The target is a diguanylate cyclase from an Actinomycetes bacterium.

Target sequence: MHSHDGIQDSFTRLSAPSALYEHLRRELSRCERDGSALWLIRFVLKAHSPYEFEVLSFAQTLHEICRVEDLCARTGELEFILVLRSDEKGAHIALRRIWEKWQIDPEYSALECSSISSNTGEGALELLNRLELEPTLTSL

Starting minibinder sequence: SKRKKMVEKMVEKIRKLYEEGNKEKLKELLEEVREKLEKADEKSKRMYELFYEIILFKLNLLN

Structure prediction before any mutation:
């Protein structure tokens, strides 16, 4: 079980779910004003308990690859969401970099991912729900 | 694999000591890991860093 203070996950120091929600609200408002979109990537780590080692290792991978303007969140014990200020090409590059870095070590558990972009007028909760429903992929 | 089993054993050891509330043994383990980290080659350095962080996190929860 992970814990957080509403801002950060205390174990990984990634953003907590409420911080993700507030970030999305602000970013979607900006997107409406300038006509841009956000890209979200959801990662599911297929680890088994005890998974603390792999969770920290994956969080470190996210910290190393994410830019300062991006937000990386831990939304569940083994679930992570990345929010990117990027176009489709940039989002796919980021996804592939994270994926390939994780795959270098054959000892790590499998990683599943999905990605979507925001729609015009879409609220943060609607966007997160759509991401949750997007089928995850086991390979790129 | 041998490395994965070794990692699992260490994390389970940390979890057990934490569940027992054994701060003294956790502190001993933290120091042991710190010493191994200082002597670690490039291959094992990240592993010991992560063990250190896990132990430190568990100790902080007990405070």
């Amino acid at each position: 079980m992970h814990s957080h203070d509403g801002i950060q996950d205390s174990f990984t120091r990634l953003s907590a779910p409420s911080a993700l929600y507030e970030h999305l609200r602000r970013e979607l408002s900006r997107c409406e004003r300038d006509g841009s979109a956000l890209w979200l990537i959801r990662f599911v780590l297929k680890a088994h308990s005890p998974y603390e080692f792999e969770v920290l290792s994956f969080a470190q991978t996210l910290h190393e690859i994410c830019r300062v303007e991006d937000l990386c969140a831990r939304t569940g014990e083994l679930e992570f969401i990345l929010v990117l200020r990027s176009d489709e090409k940039g989002a796919h590059i980021a996804l592939r970099r994270i994926w390939e870095k994780w795959q270098i070590d054959p000892e790590y558990s499998a990683l599943e991912c999905s990605s979507i972009s925001s729609n015009t007028g879409e609220g943060a909760l609607e966007l997160l729900n759509r991401l949750e429903l997007e089928p995850t992929l086991t390979s790129l | 694999s041998k490395r994965k089993k070794m990692v699992e054993k260490m994390v389970e050891k940390i979890r057990k000591l934490y569940e027992e509330g054994n701060k003294e043994k956790l502190k001993e383990l933290l120091e042991e890991v710190r010493e191994k980290l200082e002597k670690a080659d490039e291959k094992s350095k990240r592993m010991y860093e992560l063990f250190y962080e896990i132990i430190l996190f568990k100790l902080n929860l007990l405070n």

All structures and binding effects described here are computed, not measured.

## Variant 1: helix 3

In this binder, Arg46Leu, Leu50Ile and Lys58Val together sharply reduce predicted binding, so the starting design remains the running best. Originally, binder Arg46 hydrogen-bonds to target Ser57, binder Leu50 rests against target Phe53, Leu56 and Ser57, and binder Lys58 grazes target Glu52. Leucine cannot replace arginine's hydrogen bonds, but the variant has no reliable pose to show what causes the drop.

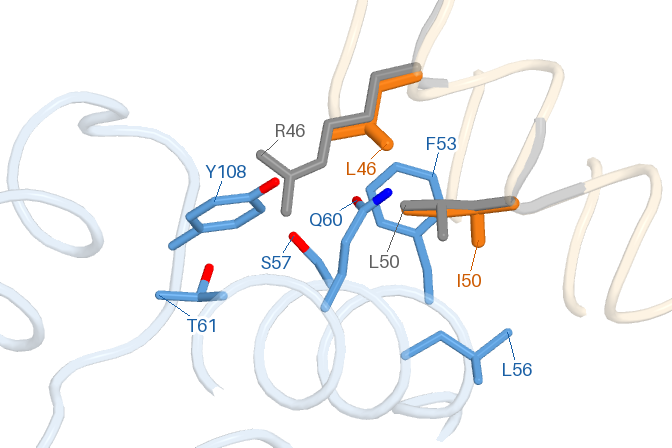
Leu50Ile and Arg46Leu overlaid on the earlier pose near target Phe53, Leu56 and Ser57, with old side chains gray, new ones orange and target residues blue. Each close-up shows one of several predicted models, with close polar atoms joined by dashes; the discussion ignores those that don't recur across predictions.

## Variant 2: positions 7, 15, 57

After Val7Phe, Arg15Lys and Phe57Val, the binder is predicted to hold the target more loosely than the running best does. Beforehand, binder Val7 contacts target Phe53, binder Arg15 engages target Ser49, Pro50 and Glu52, and binder Phe57 covers target Ser10 and Phe11. The new placement is uncertain, though valine may be too small to replace that ring.

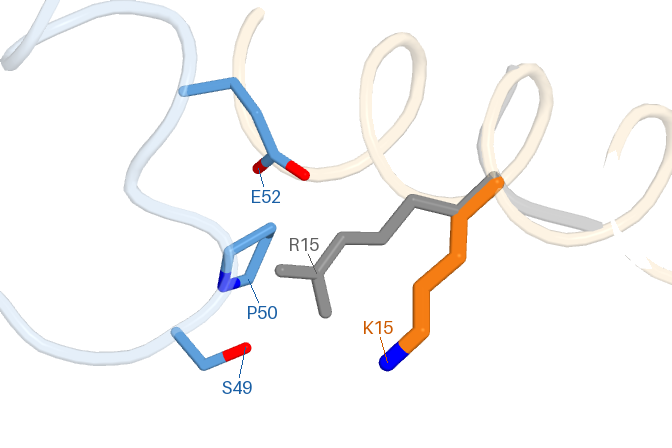
Arg15Lys overlaid on the earlier pose beside target Ser49, Pro50 and Glu52.

## Variant 3: positions 53, 54, 57

Judged against the running best, Glu53Gln, Ile54Thr and Phe57Leu confer greatly diminished predicted binding. Binder Glu53 originally touches target Leu56, while binder Ile54 sits among target Phe11, Glu52 and Phe53. No dependable pose emerges, but a smaller, polar threonine and the loss of the neighboring ring plausibly weaken hydrophobic packing.

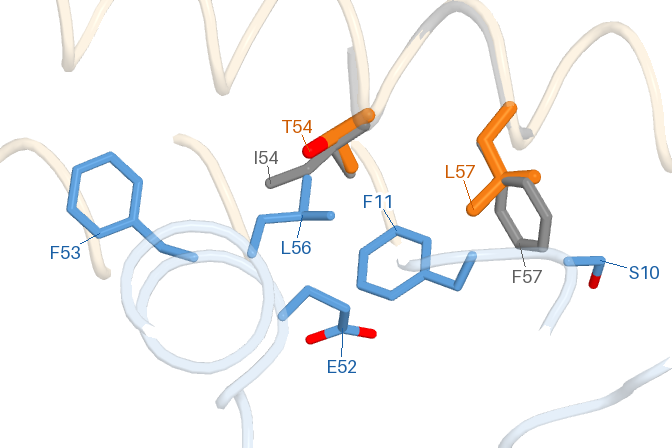
Ile54Thr and Phe57Leu overlaid on the earlier pose near target Phe11 and Phe53.

## Variant 4: position 12

The computed verdict on Glu12Asn is strongly beneficial, and this variant becomes the running best. On binder helix 1, Glu12 only brushes target Pro50, whereas Asn12 packs against it. Binder Arg3 also gains contact with target Glu107. A shorter, neutral side chain may settle more easily against the proline, near the target's acidic Glu52.

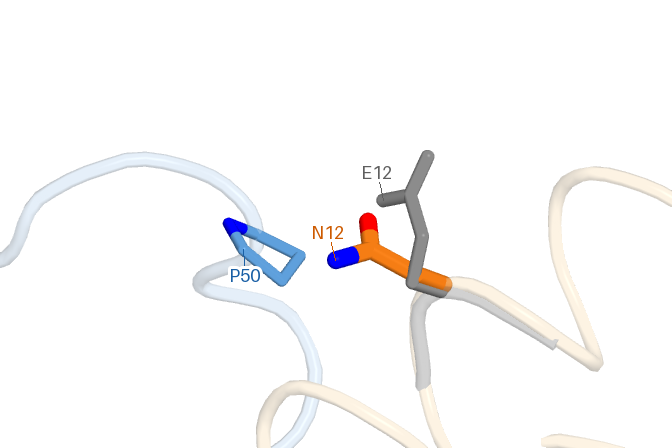
Glu12Asn beside target Pro50.

## Variant 5: position 57

In this binder, Phe57Asp greatly reduces predicted binding. Aspartate keeps contact with target Phe11 but loses Ser10, and binder Arg3 no longer packs against target Glu107. A small, charged group is probably a poor substitute for a broad ring against the target's phenylalanine.

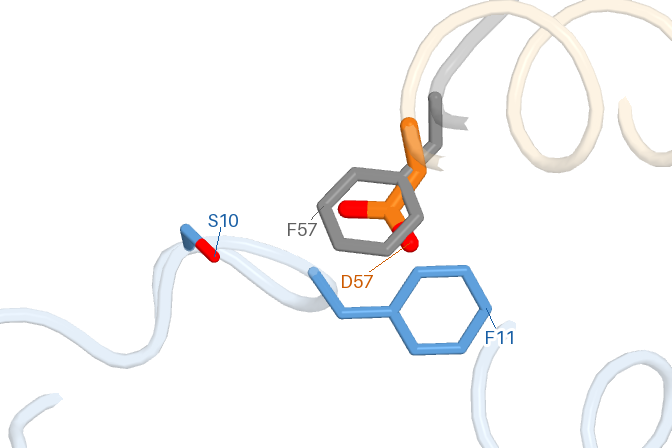
Phe57Asp beside target Ser10 and Phe11.

## Variant 6: positions 7, 46, 54

After Val7Thr, Arg46Glu and Ile54Met, the modelled hold on the target is far looser than that of the running best. The swaps alter two nonpolar contacts with target Phe53 and reverse the charge beside target Ser57. The variant cannot be placed with confidence, and no single swap can be blamed.

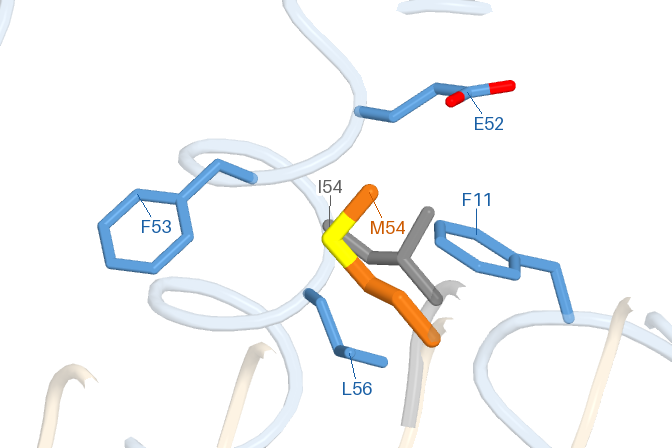
Ile54Met among target Phe11, Glu52, Phe53 and Leu56.

## Variant 7: position 46

Judged against the running best, Arg46Asn confers essentially no change in predicted binding and is not carried forward. Hydrogen bonding shifts from target Ser57 to Gln60, and binder Ile54 gains contact with target Leu56. The new interactions may offset those lost.

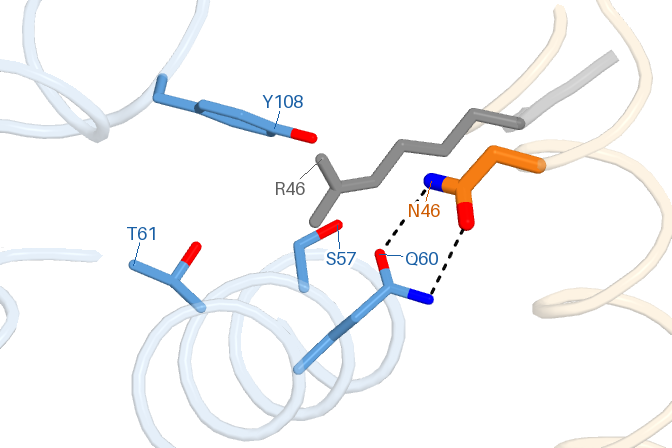
Arg46Asn near target Ser57 and Gln60.

## Variant 8: position 46 again

Arg46Leu proves detrimental in the prediction. Leucine gives up the hydrogen bonds to target Ser57 and only skims target Gln60 and Tyr108. Comparison with asparagine suggests that hydrogen bonding matters more here than positive charge.

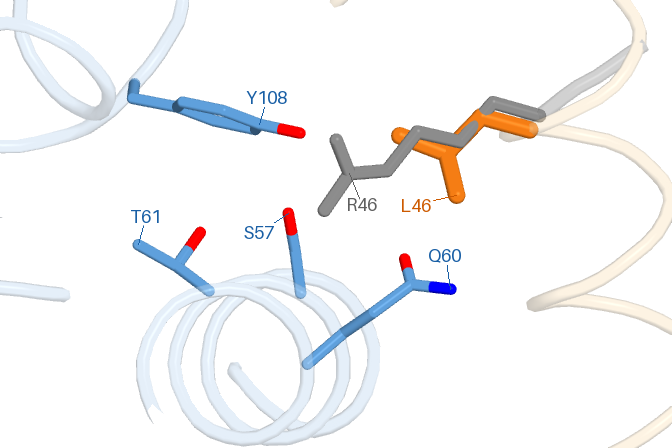
Arg46Leu near target Ser57, Gln60 and Tyr108.

## Variant 9: positions 15, 57, 58

In this binder, Arg15Trp, Phe57Leu and Lys58Arg greatly reduce predicted binding. The pose changes: binder Trp15 meets target Arg13 and the Phe11 backbone, while binder Leu57 moves to target His63 and Glu64. In the running best, binder Arg15 and Lys58 both form salt bridges with target Glu52. Their disappearance suggests that these pairings help orient the binder.

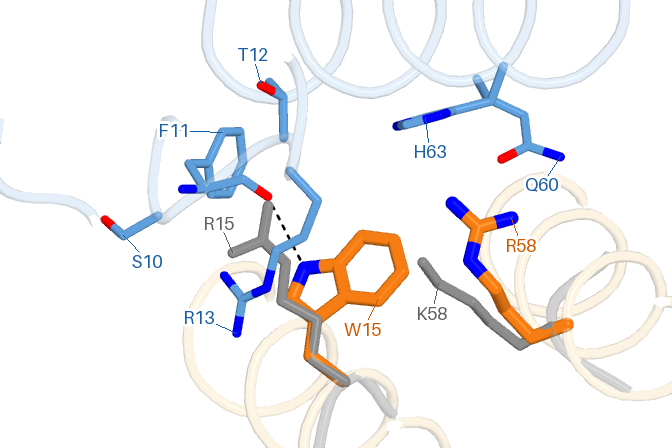
Arg15Trp and Lys58Arg near target Phe11, Arg13, Gln60 and His63, with the old binder overlaid on the new pose.

## Variant 10: positions 27, 47, 50

After Lys27Glu, Met47Phe and Leu50Lys, the binder is expected to hold on about as tightly as the running best, which stays unchanged. Binder position 27, on helix 2, has no lasting target contact, and binder Phe47 retains contact with target Phe53. Binder Lys50 still meets target Phe53 and Ser57, perhaps through its hydrocarbon stem. It loses target Leu56, which binder Ile54 picks up.

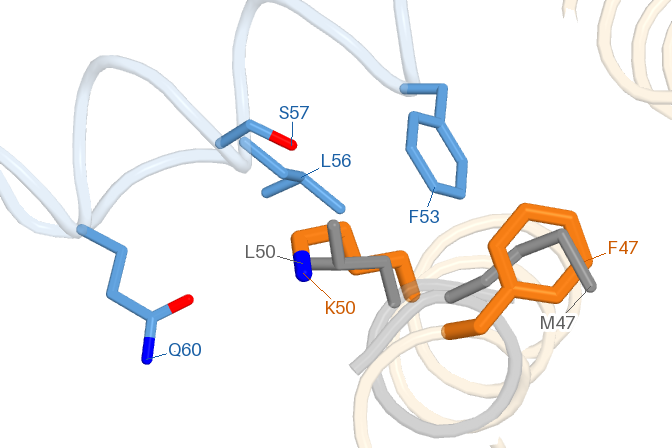
Leu50Lys and Met47Phe near target Phe53, Leu56 and Ser57.

## Variant 11: positions 12, 46, 61

Judged against the running best, Asn12Glu, Arg46Val and Leu61Lys confer much weaker predicted binding. Binder Leu61 has only marginal contact with target Met1 to lose. Although the new pose is unresolved, reversing the favorable swap beside target Pro50 and removing hydrogen bonds to target Ser57 probably both contribute.

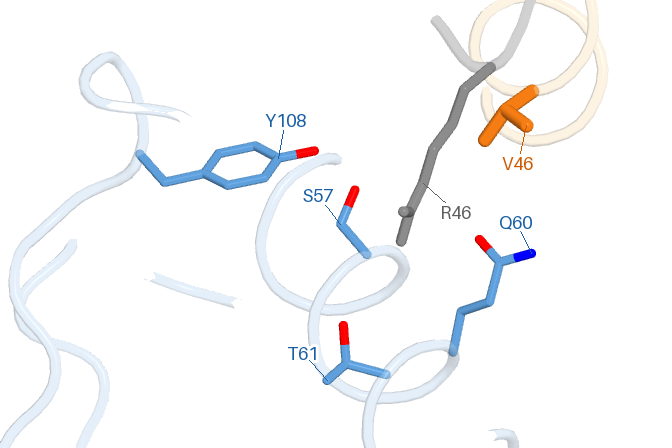
Arg46Val near target Ser57 and Gln60.

## Variant 12: positions 8, 11, 46

The computed verdict on Glu8Leu, Val11Trp and Arg46Gln is strongly detrimental. In the running best, binder Glu8 and Val11 lie against target Pro50, and the valine also touches target Glu52. Tryptophan may be too bulky there, but without a trustworthy pose the contacts cannot confirm this.

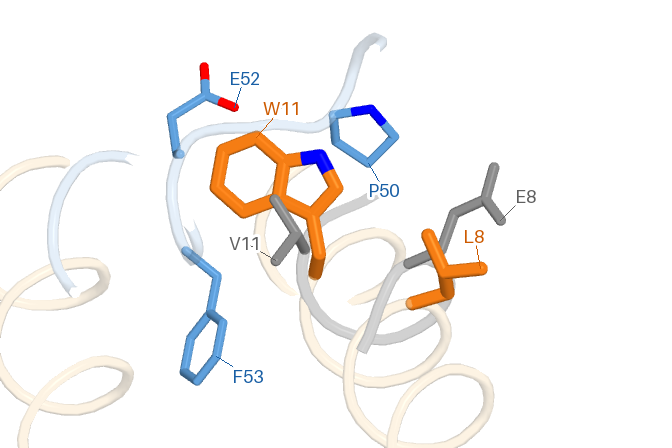
Val11Trp and Glu8Leu near target Pro50, Glu52 and Phe53.

## Variant 13: positions 2, 8, 57

In this binder, Lys2Glu, Glu8Asp and Phe57Tyr boost predicted binding, and all three join Asn12 in the running best. Binder position 2 makes no steady contact, and binder Asp8 stays against target Pro50. Binder Tyr57 preserves the packing against target Ser10 and Phe11 and adds a hydrogen bond to that serine. This bond is a plausible source of the gain, although the swap is not tested alone.

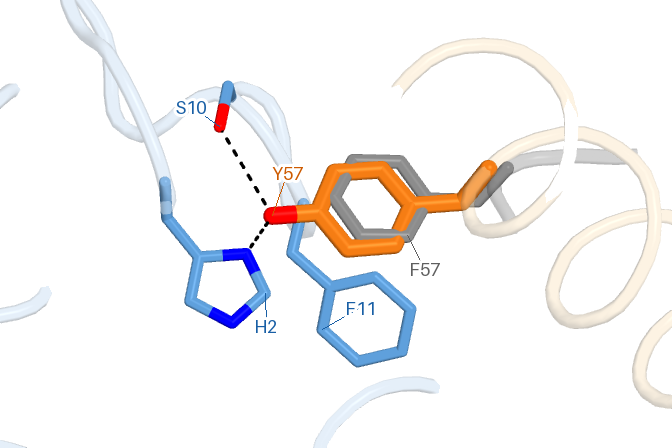
Phe57Tyr beside target His2, Ser10 and Phe11.

## Variant 14: positions 3, 4, 54

After Arg3Asn, Lys4Gln and Ile54His, the predicted hold is far looser than that of the running best. Binder Arg3 previously forms a salt bridge with target Asp105, while binder Lys4 scarcely reaches target Glu107. The new pose is uncertain, but removing that charge pair and placing polar histidine between target Phe11 and Phe53 could both be costly.

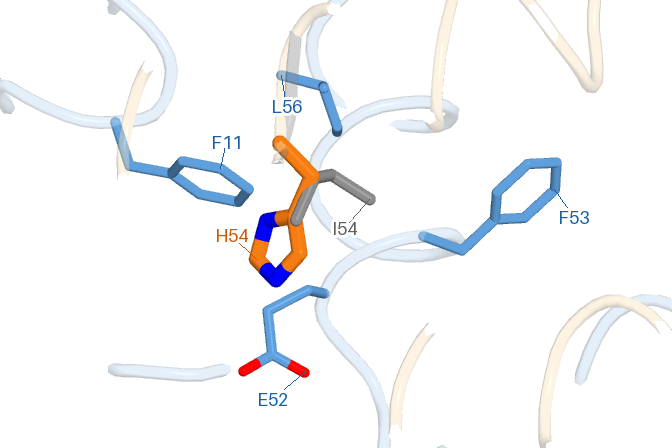
Ile54His overlaid on the earlier pose among target Phe11, Glu52 and Phe53.

## Variant 15: position 57 again

Judged against the running best, Tyr57Leu confers greatly diminished predicted binding. Leucine touches target Phe11 and Leu56 but loses Ser10, and binder Ile54 parts from target Phe11. New hydrogen bonds from binder Arg46 and Glu53 to target Gln60 evidently do not compensate. Hydrophobicity alone thus seems insufficient at position 57.

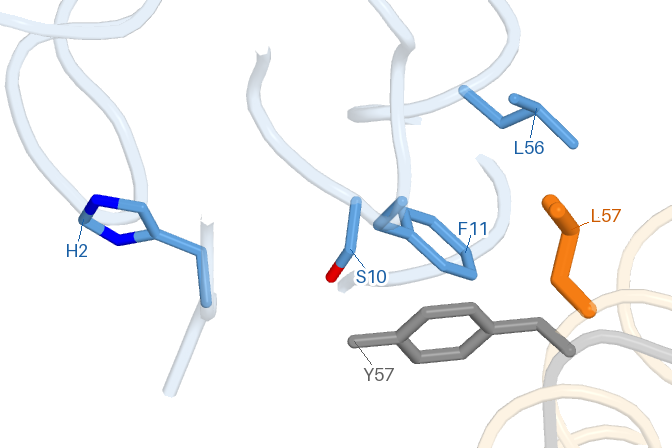
Tyr57Leu near target Ser10, Phe11 and Leu56.

## Variant 16: positions 1, 7, 61

Ser1Glu, Val7Thr and Leu61Ser are together predicted to be detrimental. Binder Thr7 keeps contact with target Phe53, and binder position 61 has no steady partner. Binder Ser1 hydrogen-bonds to target Glu107; glutamate makes a backbone hydrogen bond there but brings like charges together. That repulsion may outweigh new hydrogen bonds from binder Lys4 and Arg46.

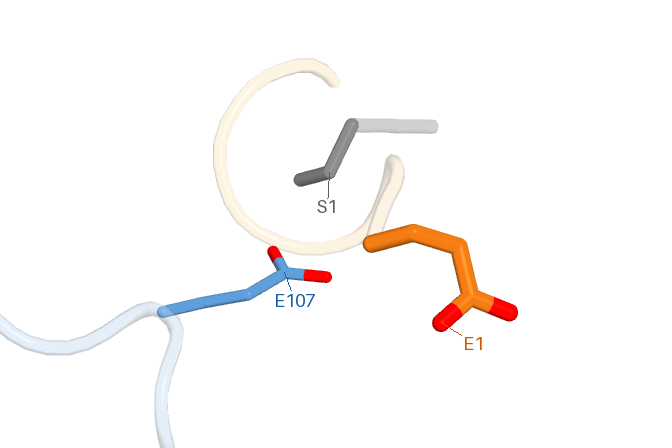
Ser1Glu beside target Glu107.

## Variant 17: position 16

In this binder, Lys16Arg does not appreciably alter predicted binding and is not retained. Neither side chain maintains contact with the target, and the swap preserves the charge on helix 1.

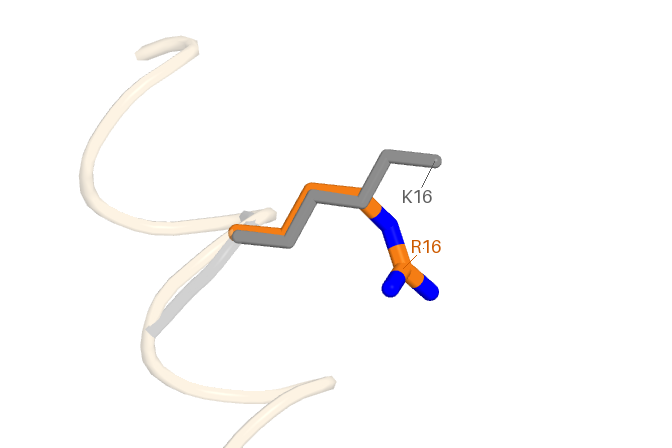
Lys16Arg, with no target residue close enough to draw.

## Variant 18: positions 8, 57, 61

After Asp8Asn, Tyr57Asp and Leu61Gln, the binder is predicted to hold on much more loosely than the running best. Binder Asn8 retains contact with target Pro50, and binder Gln61 just grazes target Met1. Binder Asp57 loses both packing and hydrogen bonding with target Ser10. This is probably the main cost, given the effect of aspartate alone in variant 5.

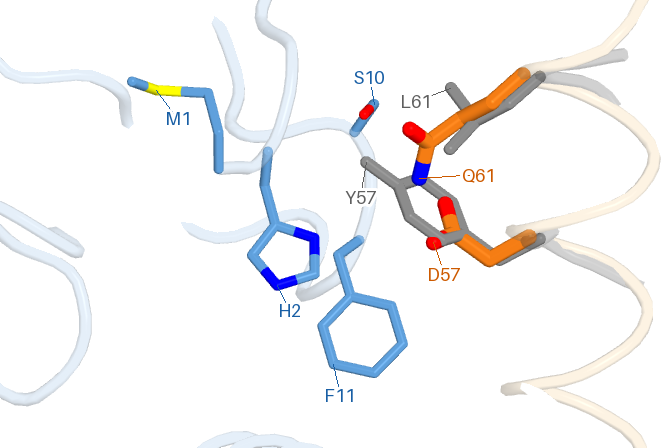
Tyr57Asp and Leu61Gln near target Met1, Ser10 and Phe11.

## Variant 19: positions 7, 15, 50

Judged against the running best, Val7Ser, Arg15Lys and Leu50Ile confer no clear change in predicted binding and are not adopted. Binder Ser7 and Ile50 keep their predecessors' partners. Binder Lys15 loses target Ser49 and Pro50 but preserves the salt bridge to Glu52. New contacts from binder Arg3 and Lys4 may balance two further losses: binder Ile54 leaves target Phe53, and binder Lys58 loses its salt bridge.

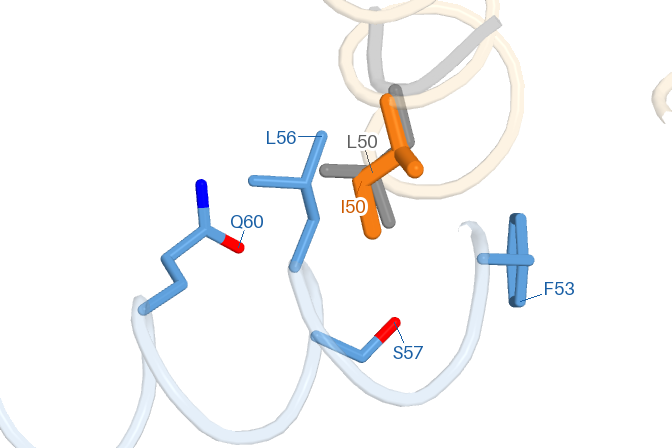
Leu50Ile near target Phe53, Leu56 and Ser57.

## What the predictions favor

The best design overall is variant 13, which carries Lys2Glu, Glu8Asp, Glu12Asn and Phe57Tyr. Its interface is modelled with confidence, and its predicted binding is far better than that of the start.

Final sequence: SERKKMVDKMVNKIRKLYEEGNKEKLKELLEEVREKLEKADEKSKRMYELFYEIILYKLNLLN

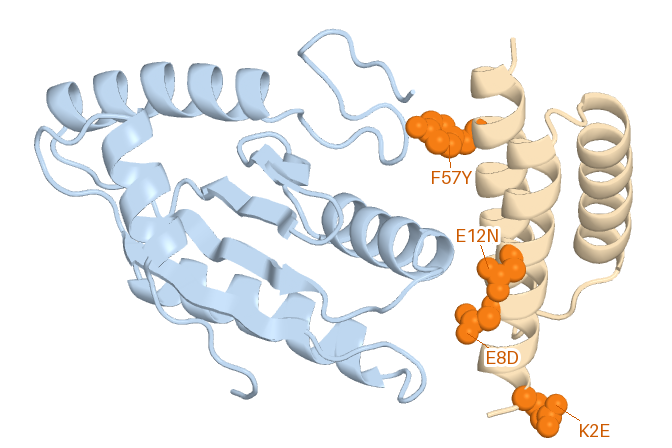
The final complex, with the target pale blue, the binder pale orange and side chains that differ from the start as orange spheres.

The predictions favor a largely nonpolar center, with binder positions 7, 47, 50, 51 and 54 gathered around target Phe53. Beside it, binder position 57 does best with an aromatic ring against target Phe11, probably tyrosine for its hydrogen bond to target Ser10. Against target Pro50, they favor asparagine over glutamate at binder position 12. Binder Val11 and Ile54 appear worth keeping, although their replacements occur only alongside other swaps, while positions 7, 47 and 50 tolerate some variation.

Around this center, the favored design pairs binder Arg15 and Lys58 with target Glu52, and binder Arg3 with target Asp105. Binder position 46 suits a hydrogen-bond donor such as arginine or asparagine. The predictions argue against aspartate or leucine at position 57, leucine at position 46 and, more tentatively, tryptophan at position 11 or 15, polar residues at position 54 and negative charge beside target Glu107.